Designing a nanobody against a phenylacetic acid degradation protein

The target, a phenylacetic acid degradation protein from Bacteroidota: MEDRLKRLEQILKKDRFANHNEIRLVSVGIGTAVAEMPVSEKHLNGVNIIQGGALFTLADFAFAAASNSHGRIAVATQANITFFKGISSGKLTAVAKELNSGKTLSHYSVDIVDEKGVKIAYFTGAAFLKGEY

The starting nanobody, numbered sequentially along its chain: QVQLVESGGGVVQAGGSLRLSCAASGSIGNIEIMAWYRQAPGNVRRLVAAIKVADGRTNYEDSVRGRFTISRDNAENTVSLQMNSLKPEDTAIYYCNVLAVDKERNYIRISWGQGTQVTVSS

The predicted pose of the binder on its target:
Amino acid sequence: MEDRLKRLEQILKKDRFANHNEIRLVSVGIGTAVAEMPVSEKHLNGVNIIQGGALFTLADFAFAAASNSHGRIAVATQANITFFKGISSGKLTAVAKELNSGKTLSHYSVDIVDEKGVKIAYFTGAAFLKGEY
Amino acid sequence: QVQLVESGGGVVQAGGSLRLSCAASGSIGNIEIMAWYRQAPGNVRRLVAAIKVADGRTNYEDSVRGRFTISRDNAENTVSLQMNSLKPEDTAIYYCNVLAVDKERNYIRISWGQGTQVTVSS
């Protein structure tokens, strides 16, 4: 069992905003992570489609898991999200992948997809790498 | 949709070996990565090894490097994990995993197998 990943999982379990949104970590790899979020009434905007903020929160959570999976502290410095499609129900999956990792900066993408694999949103993030966990 | 069936799990003494196998079927044309994850009680699924279909590059979690080998059958969508020098810490449910990406149809799918138990006794 990998001690750094256990600490990461425990830190992520304490994320109260993610917990309020019912976001859960499914898997973690090496610069990768998968998270899920069910879409329910609390995630919907005034026209009954998912709030952009809920999509951002899901993507940011997966990004945090992936960027911190190497045992170095990664602090987000920039994030962007592009919204492709609205939805009102079902389960969303966020797939975070490392694009690049240098000495002090690393870059990640997160694809958010629905249950059929249709892309809902695309997130990119940059993280500043600090010391060890 | 991709269907995954694992086999090869079981009980083995520390120091022993096991070989896991996973067969992929269904919509297999867009598989980009095949992988093995494992899950111990109380944890999420954690990557053990991955192989990229296009070029055969592999990636291993540090604790299994040198002991485990992931391989893929060139003619079939079967991925295997040879596990040598097994330790009690390797005890977990092992899951086959596939990432499929269809850039032309613009979708991404993750598929998981049902899991196969590996138990390493002292």
């Amino acid at each position: 069992m990998e001690d750094r990943l256990k600490r990461l999982e425990q830190i992520l379990k304490k994320d109260r905003f993610a917990n309020h949104n019912e976001i859960r970590l499914v898997s973690v790899g090496i610069g990768t992570a998968v998270a899920e979020m069910p879409v329910s009434e609390k995630h919907l905007n005034g026209v009954n489609i998912i709030q952009g903020g809920a999509l951002f929160t899901l993507a940011d959570f997966a990004f945090a898991a992936a960027s911190n999976s190497h045992g170095r502290i990664a602090v987000a410095t920039q994030a962007n999200i592009t919204f492709f499609k609205g939805i009102s129900s079902g389960k969303l999956t966020a797939v975070a992948k490392e694009l690049n990792s240098g000495k002090t900066l690393s870059h990640y993408s997160v694809d958010i997809v629905d249950e059929k694999g249709v892309k809902i949103a695309y997130f990119t993030g940059a993280a500043f790498l600090k010391g060890e966990y | 949709q991709v269907q995954l069936v694992e086999s090869g799990g079981g009980v083995v003494q520390a120091g022993g070996s096991l070989r896991l196998s996973c067969a992929a079927s269904g919509s297999i044309g867009n598989i980009e990565i095949m992988a093995w994850y494992r899950q111990a009680p109380g944890n999420v699924r954690r990557l053990v090894a991955a192989i990229k279909v296009a070029d055969g590059r592999t990636n291993y979690e540090d604790s299994v490097r040198g002991r485990f080998t992931i391989s893929r059958d060139n003619a079939e969508n079967t991925v295997s994990l040879q596990m040598n020098s097994l330790k009690p810490e390797d005890t977990a449910i092992y899951y086959c995993n596939v990432l499929a990406v269809d850039k032309e149809r613009n979708y991404i799918r993750i598929s998981w197998g049902q899991g196969t138990q590996v138990t390493v006794s002292s």

All structures and outcomes here are predicted by computation, and none has been measured.

1. The binder's Ile110, in CDR3, rests on the target's Val34 and Val95, while its Arg57 (CDR2) and Leu99 (CDR3) make no lasting contact. How does R57A+L99K+I110L affect recognition of the target? Predicted recognition improves, and this mutant becomes the current lead. Leu110 covers the same two valines, Ala57 stays clear, and Lys99 sits near the target's like-charged Lys97. Leucine may suit the hydrophobic patch better, but no single edit can be credited.

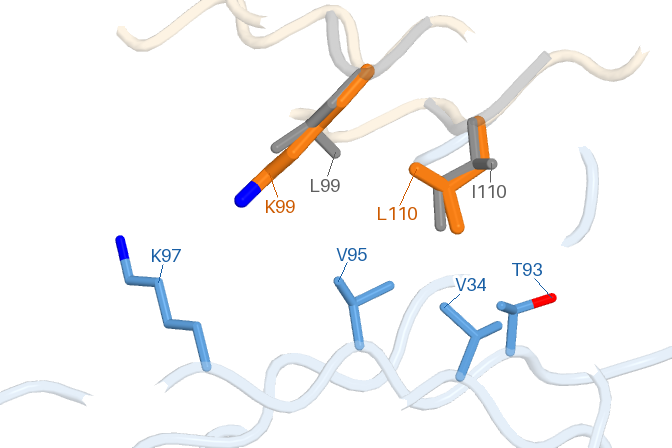
I110L and L99K near target Val34, Val95 and Lys97, with old side chains gray, new ones orange and target residues blue. Each close-up shows one of several predicted models, with close polar atoms joined by dashes; the discussion ignores those that don't recur across predictions.

2. In the binder's CDR3, Asn106 hydrogen-bonds to target Lys119. Ile108 lies against target Asp111 and Lys119 and shares a backbone hydrogen bond with Gly117, and Arg109 bonds to the backbone of target Lys116. Does N106S+I108L+R109S compromise binding relative to the current lead? Yes, the prediction is far worse. No reliable pose emerges, perhaps because three contacts with one target loop change at once.

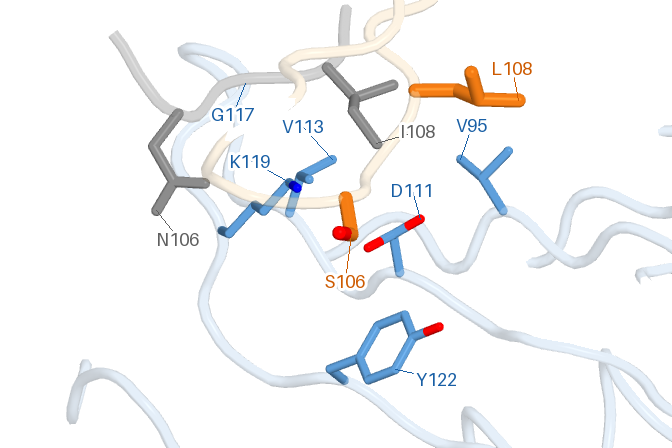
I108L and N106S, overlaid on the lead's pose, near target Asp111, Gly117 and Lys119.

3. The binder's Asn106 and Ile108 both meet target Lys119, and its Leu110 covers the valine pair. Is N106Q+I108L+L110R harmful or helpful to the complex? Very harmful, by prediction, and the binder cannot be placed with confidence. Arginine would put a charge on a hydrophobic patch, a plausible cost, though the other edits may contribute.

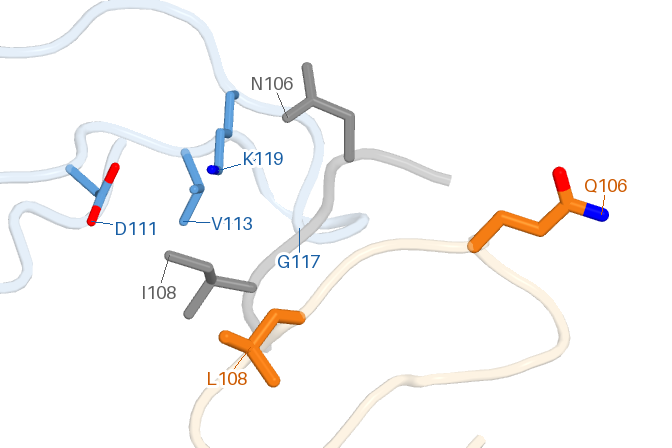
I108L and N106Q, overlaid on the lead's pose, near target Asp111, Val113 and Lys119.

4. The binder's Tyr107 leans on target Gly117, between the contacts that Asn106 and Ile108 make with Lys119. Following N106R+Y107F+I108T, how does the binder compare with the current lead? It is expected to bind far worse, with no trustworthy pose. Arg106 could repel target Lys119, and threonine makes position 108 more polar, but these effects cannot be separated.

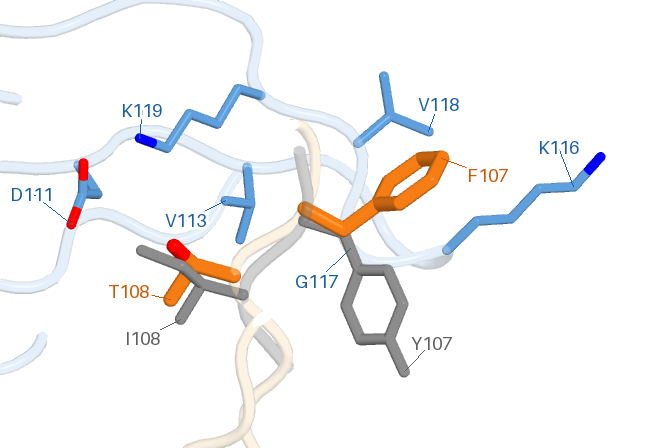
I108T and Y107F beside target Asp111, Gly117 and Lys119.

5. Neither the binder's Val53, in CDR2, nor its Ala100, in CDR3, touches the target steadily. What does V53A+A100Q do to recognition? Modelled recognition improves, and both edits join the current lead. The new residues make no steady contact either, so the interface does not explain the gain. An effect on the binder's loop shapes is one possibility.

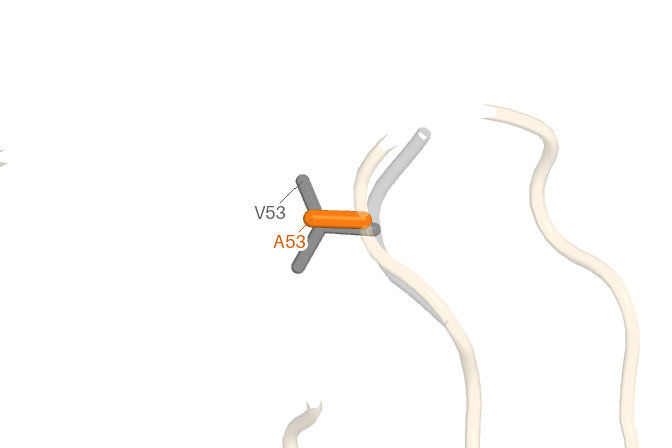
V53A, with no target residue close enough to draw.

6. The binder's Asn59, in CDR2, grazes target Ile30, and its Lys99 lies near target Lys97. Does N59W+K99W weaken binding? Yes, it is predicted to weaken it greatly, leaving no dependable pose. Either tryptophan may be too bulky for its place at the edge of the interface.

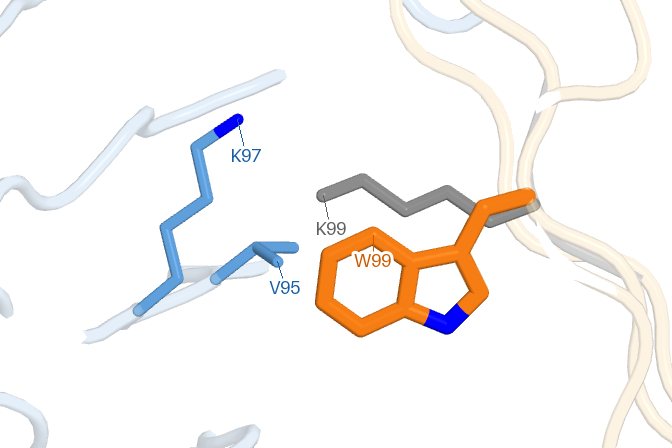
K99W near target Val95 and Lys97.

7. In the current lead, the binder's Asn106 and Ile108 form backbone hydrogen bonds with target Lys119 and Gly117, and Leu110 rests on Val34 and Val95. Does N106G+I108V+L110P help the complex or harm it? The computed harm is large, and the pose is uncertain. Glycine loosens a backbone and proline restricts it, so either could disturb this stretch of CDR3. Proline would also offer the valines less surface.

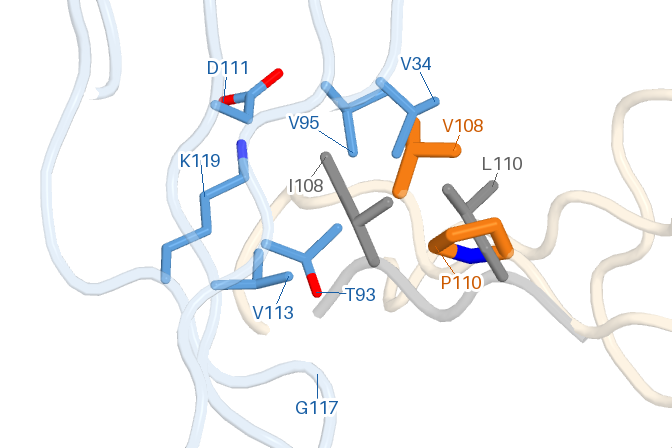
I108V and L110P, overlaid on the lead's pose, near target Val34, Val95 and Asp111.

8. The binder's Tyr107 touches only target Gly117. After Y107R, how does binding compare with the current lead? It is predicted to be better, and the edit is carried forward. Arg107 lies along both Gly117 and Val118 of the target, and the binder's framework Arg46 gains a salt bridge to target Asp3. The long, flexible side chain probably follows this target loop more closely than the ring does.

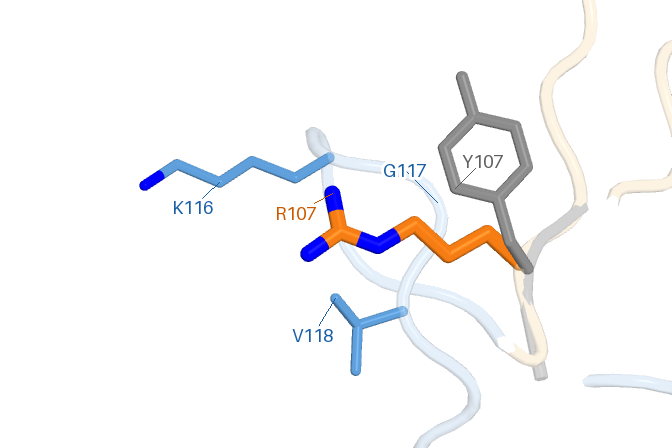
Y107R beside target Lys116, Gly117 and Val118.

9. The binder's Ile108 sits against target Asp111 and Lys119, with its backbone bonded to Gly117. What is the effect of I108R on recognition? Predicted recognition suffers badly. Arg108 keeps the backbone bond and forms a salt bridge with Asp111, but it stops packing against Lys119 and brings a positive charge close to it. Repulsion and a poorer fit probably outweigh the new ion pair.

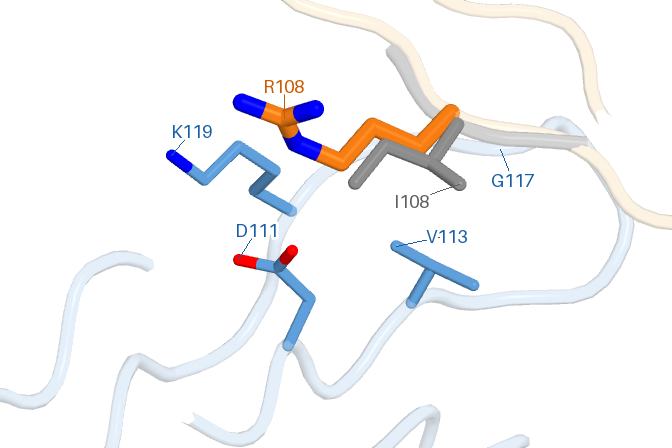
I108R among target Asp111, Val113, Gly117 and Lys119.

10. The binder's Arg109 lies against target Lys116 and hydrogen-bonds to its backbone. Does R109F compromise binding? No, it is predicted to match the current lead, which stays unchanged. Phe109 gives up the hydrogen bond but rests on target Lys116 and Gly117, suggesting that nonpolar contact can replace the polar one here.

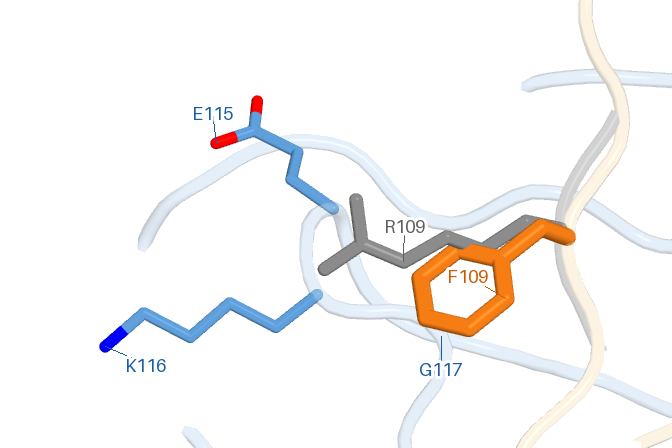
R109F beside target Glu115, Lys116 and Gly117.

11. The binder's Asn59 only brushes target Ile30. Is N59L harmful or helpful? Neither: the prediction is roughly neutral, and the edit is not kept. Leu59 settles against Ile30, a natural hydrophobic pairing, while the salt bridge from binder Arg46 to target Asp3 disappears. The changes may offset each other, or both may matter little.

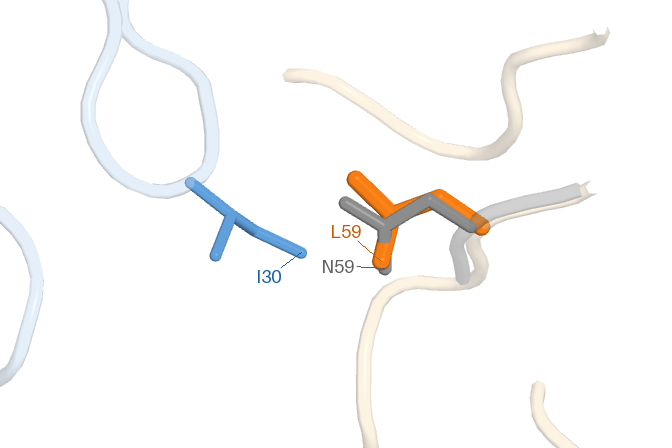
N59L next to target Ile30.

12. The binder's Lys99 faces target Lys97, and its Ile108 contacts target Asp111, Gly117 and Lys119. With K99E+I108V, how does the mutant compare with the current lead? It is expected to bind comparably, so the lead stands. Glu99 turns a like-charge pairing into a salt bridge with Lys97, while the shorter Val108 keeps only the backbone bond to Gly117. A gain may balance a loss, though a salt bridge exposed to water is often worth little.

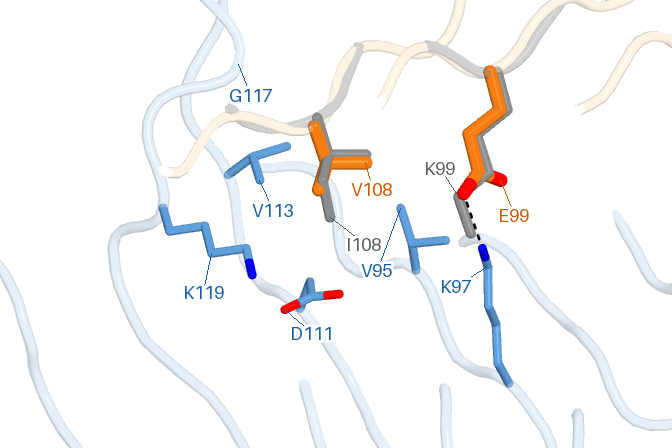
I108V and K99E near target Lys97, Asp111 and Lys119.

13. The binder's Asn59 is just within reach of target Ile30, and its Asn106 hydrogen-bonds to target Lys119. How does N59I+N106E change recognition? Modelled recognition looks essentially the same, and neither edit is kept. Ile59 contacts Ile30, and Glu106 lies against Lys119 without the hydrogen bond or a salt bridge. Binder Arg46 also loses its link to target Asp3. Asparagine therefore seems replaceable at 106, at least in this pairing.

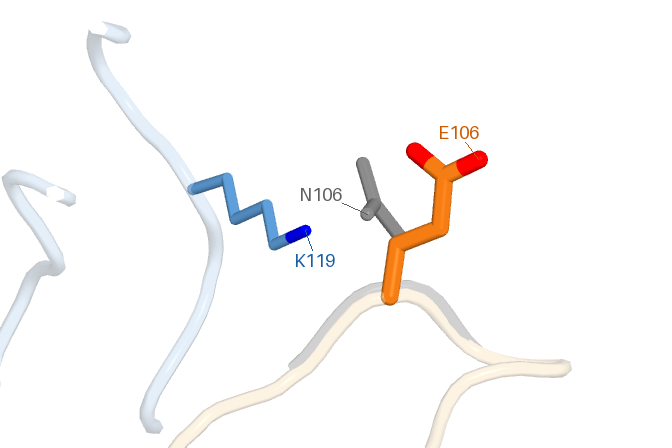
N106E beside target Lys119.

14. The binder's Arg109, which bonds to target Lys116, sits between Ile108 and Leu110. Does R109P set binding back? Yes, severely, according to the prediction. Pro109 hardly reaches target Lys116 and Gly117, binder Asn106 loses its hydrogen bond to Lys119, and Leu110 leaves target Val95. Since phenylalanine is tolerated here, the likely cause is proline distorting the backbone and displacing nearby residues.

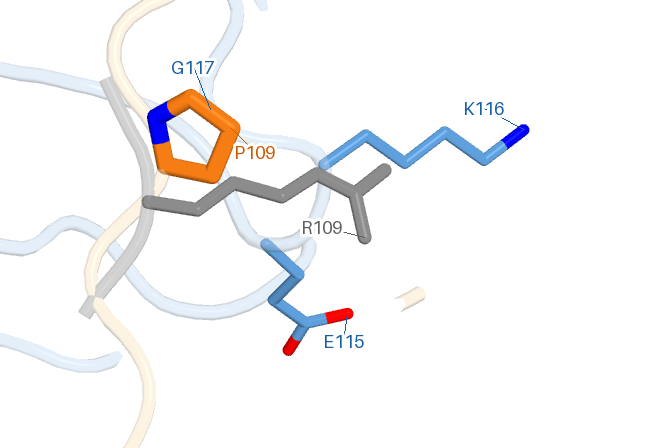
R109P near target Glu115, Lys116 and Gly117.

15. The binder's Lys99 is near target Lys97, while its Asn106 and Ile108 hold target Lys119, and Ile108 also meets Asp111. Is K99Y+N106R+I108Y good or bad for the complex? Very bad, as modelled, despite several new contacts. Tyr99 touches target Val95 and hydrogen-bonds to Asp111, Tyr108 rests on target Val113 and Lys119 with its backbone bond intact, and binder Glu32 pairs with Lys97. However, Arg106 only skims the target loop, and binder Leu47 loses target Ile30. The larger side chains may shift the whole binder, though none can be blamed alone.

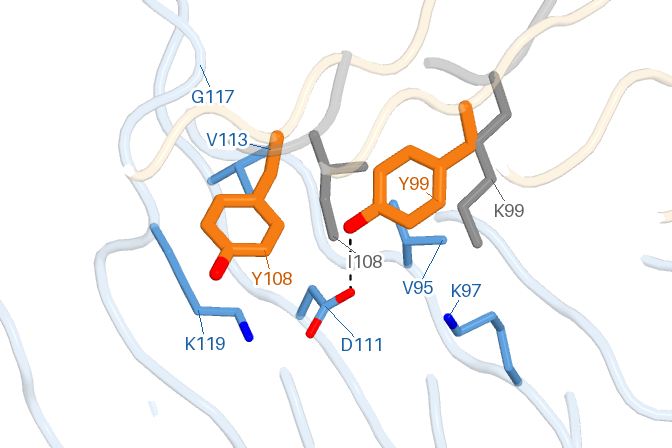
I108Y and K99Y near target Val95, Asp111, Val113 and Lys119.

16. The binder's Gly29 and Asn30, in CDR1, and Asp55, in CDR2, have no lasting contact with the target. Following G29E+N30Y+D55N, where does the binder stand? Predicted binding is comparable, and the current lead remains. The replacements also stay clear of the target, which probably explains why they matter so little.

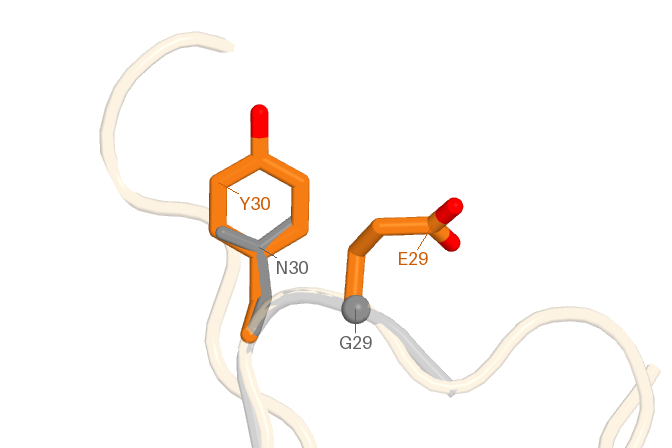
G29E and N30Y, with no target residue near enough to show.

17. The binder's Ile108 packs against target Asp111 and Lys119 and bonds to Gly117 through its backbone. What does I108V alone do to recognition? Computed recognition is about the same, and isoleucine stays. Val108 keeps Asp111 and the backbone bond but no longer reaches Lys119. Binder Asn106 gains a backbone bond to Lys119, and Arg46 loses its bridge to target Asp3. Valine branches as isoleucine does, which may preserve the local shape.

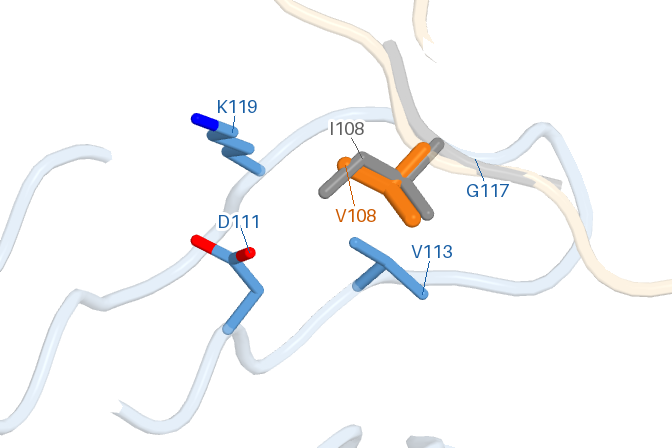
I108V among target Asp111, Val113, Gly117 and Lys119.

The best design overall is mutant 8, which carries V53A+R57A+L99K+A100Q+Y107R+I110L. It has a confidently modelled interface and is predicted to bind far better than the starting nanobody.

Its sequence: QVQLVESGGGVVQAGGSLRLSCAASGSIGNIEIMAWYRQAPGNVRRLVAAIKAADGATNYEDSVRGRFTISRDNAENTVSLQMNSLKPEDTAIYYCNVKQVDKERNRIRLSWGQGTQVTVSS

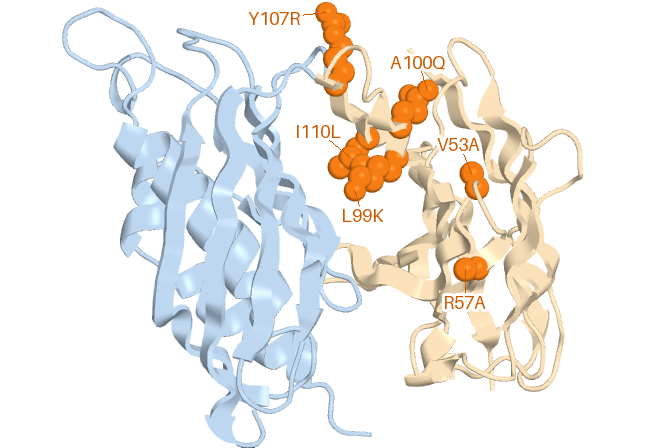
The final complex, with the target pale blue, the binder pale orange and the changed side chains as orange spheres.

The predictions favor a binder that grips this target with both its framework and CDR3. The binder's Arg45 and Leu47 form backbone hydrogen bonds with the target strand at Val26 and Val28, and its Tyr37, Val44 and Trp112 gather around target Ser27. Its Arg46 pairs with target Glu9 and, less consistently, Asp3. These framework residues were never edited, so their importance is inferred from their contacts.

In CDR3, the predictions favor a hydrophobic residue such as leucine at 110, over target Val34 and Val95, and isoleucine or valine at 108, with its backbone bonded to target Gly117. Arginine does better than tyrosine at 107. Position 109 accepts arginine or phenylalanine, and 106 appears to accept asparagine or glutamate beside target Lys119. Extra hydrophobic contact from binder position 59, or a salt bridge from 99, brings no clear predicted gain.

The clearest things to avoid are arginine at 108 and proline at 109. Arginine at 106 or 110, proline at 110, leucine, threonine or tyrosine at 108, and large aromatic rings at 59 or 99 are also suspect, though each appears only in combination with other edits. Every mutant that changes three CDR3 positions at once is predicted to bind far worse, which favors small steps that preserve the backbone's fit to the target loop from Lys116 to Lys119.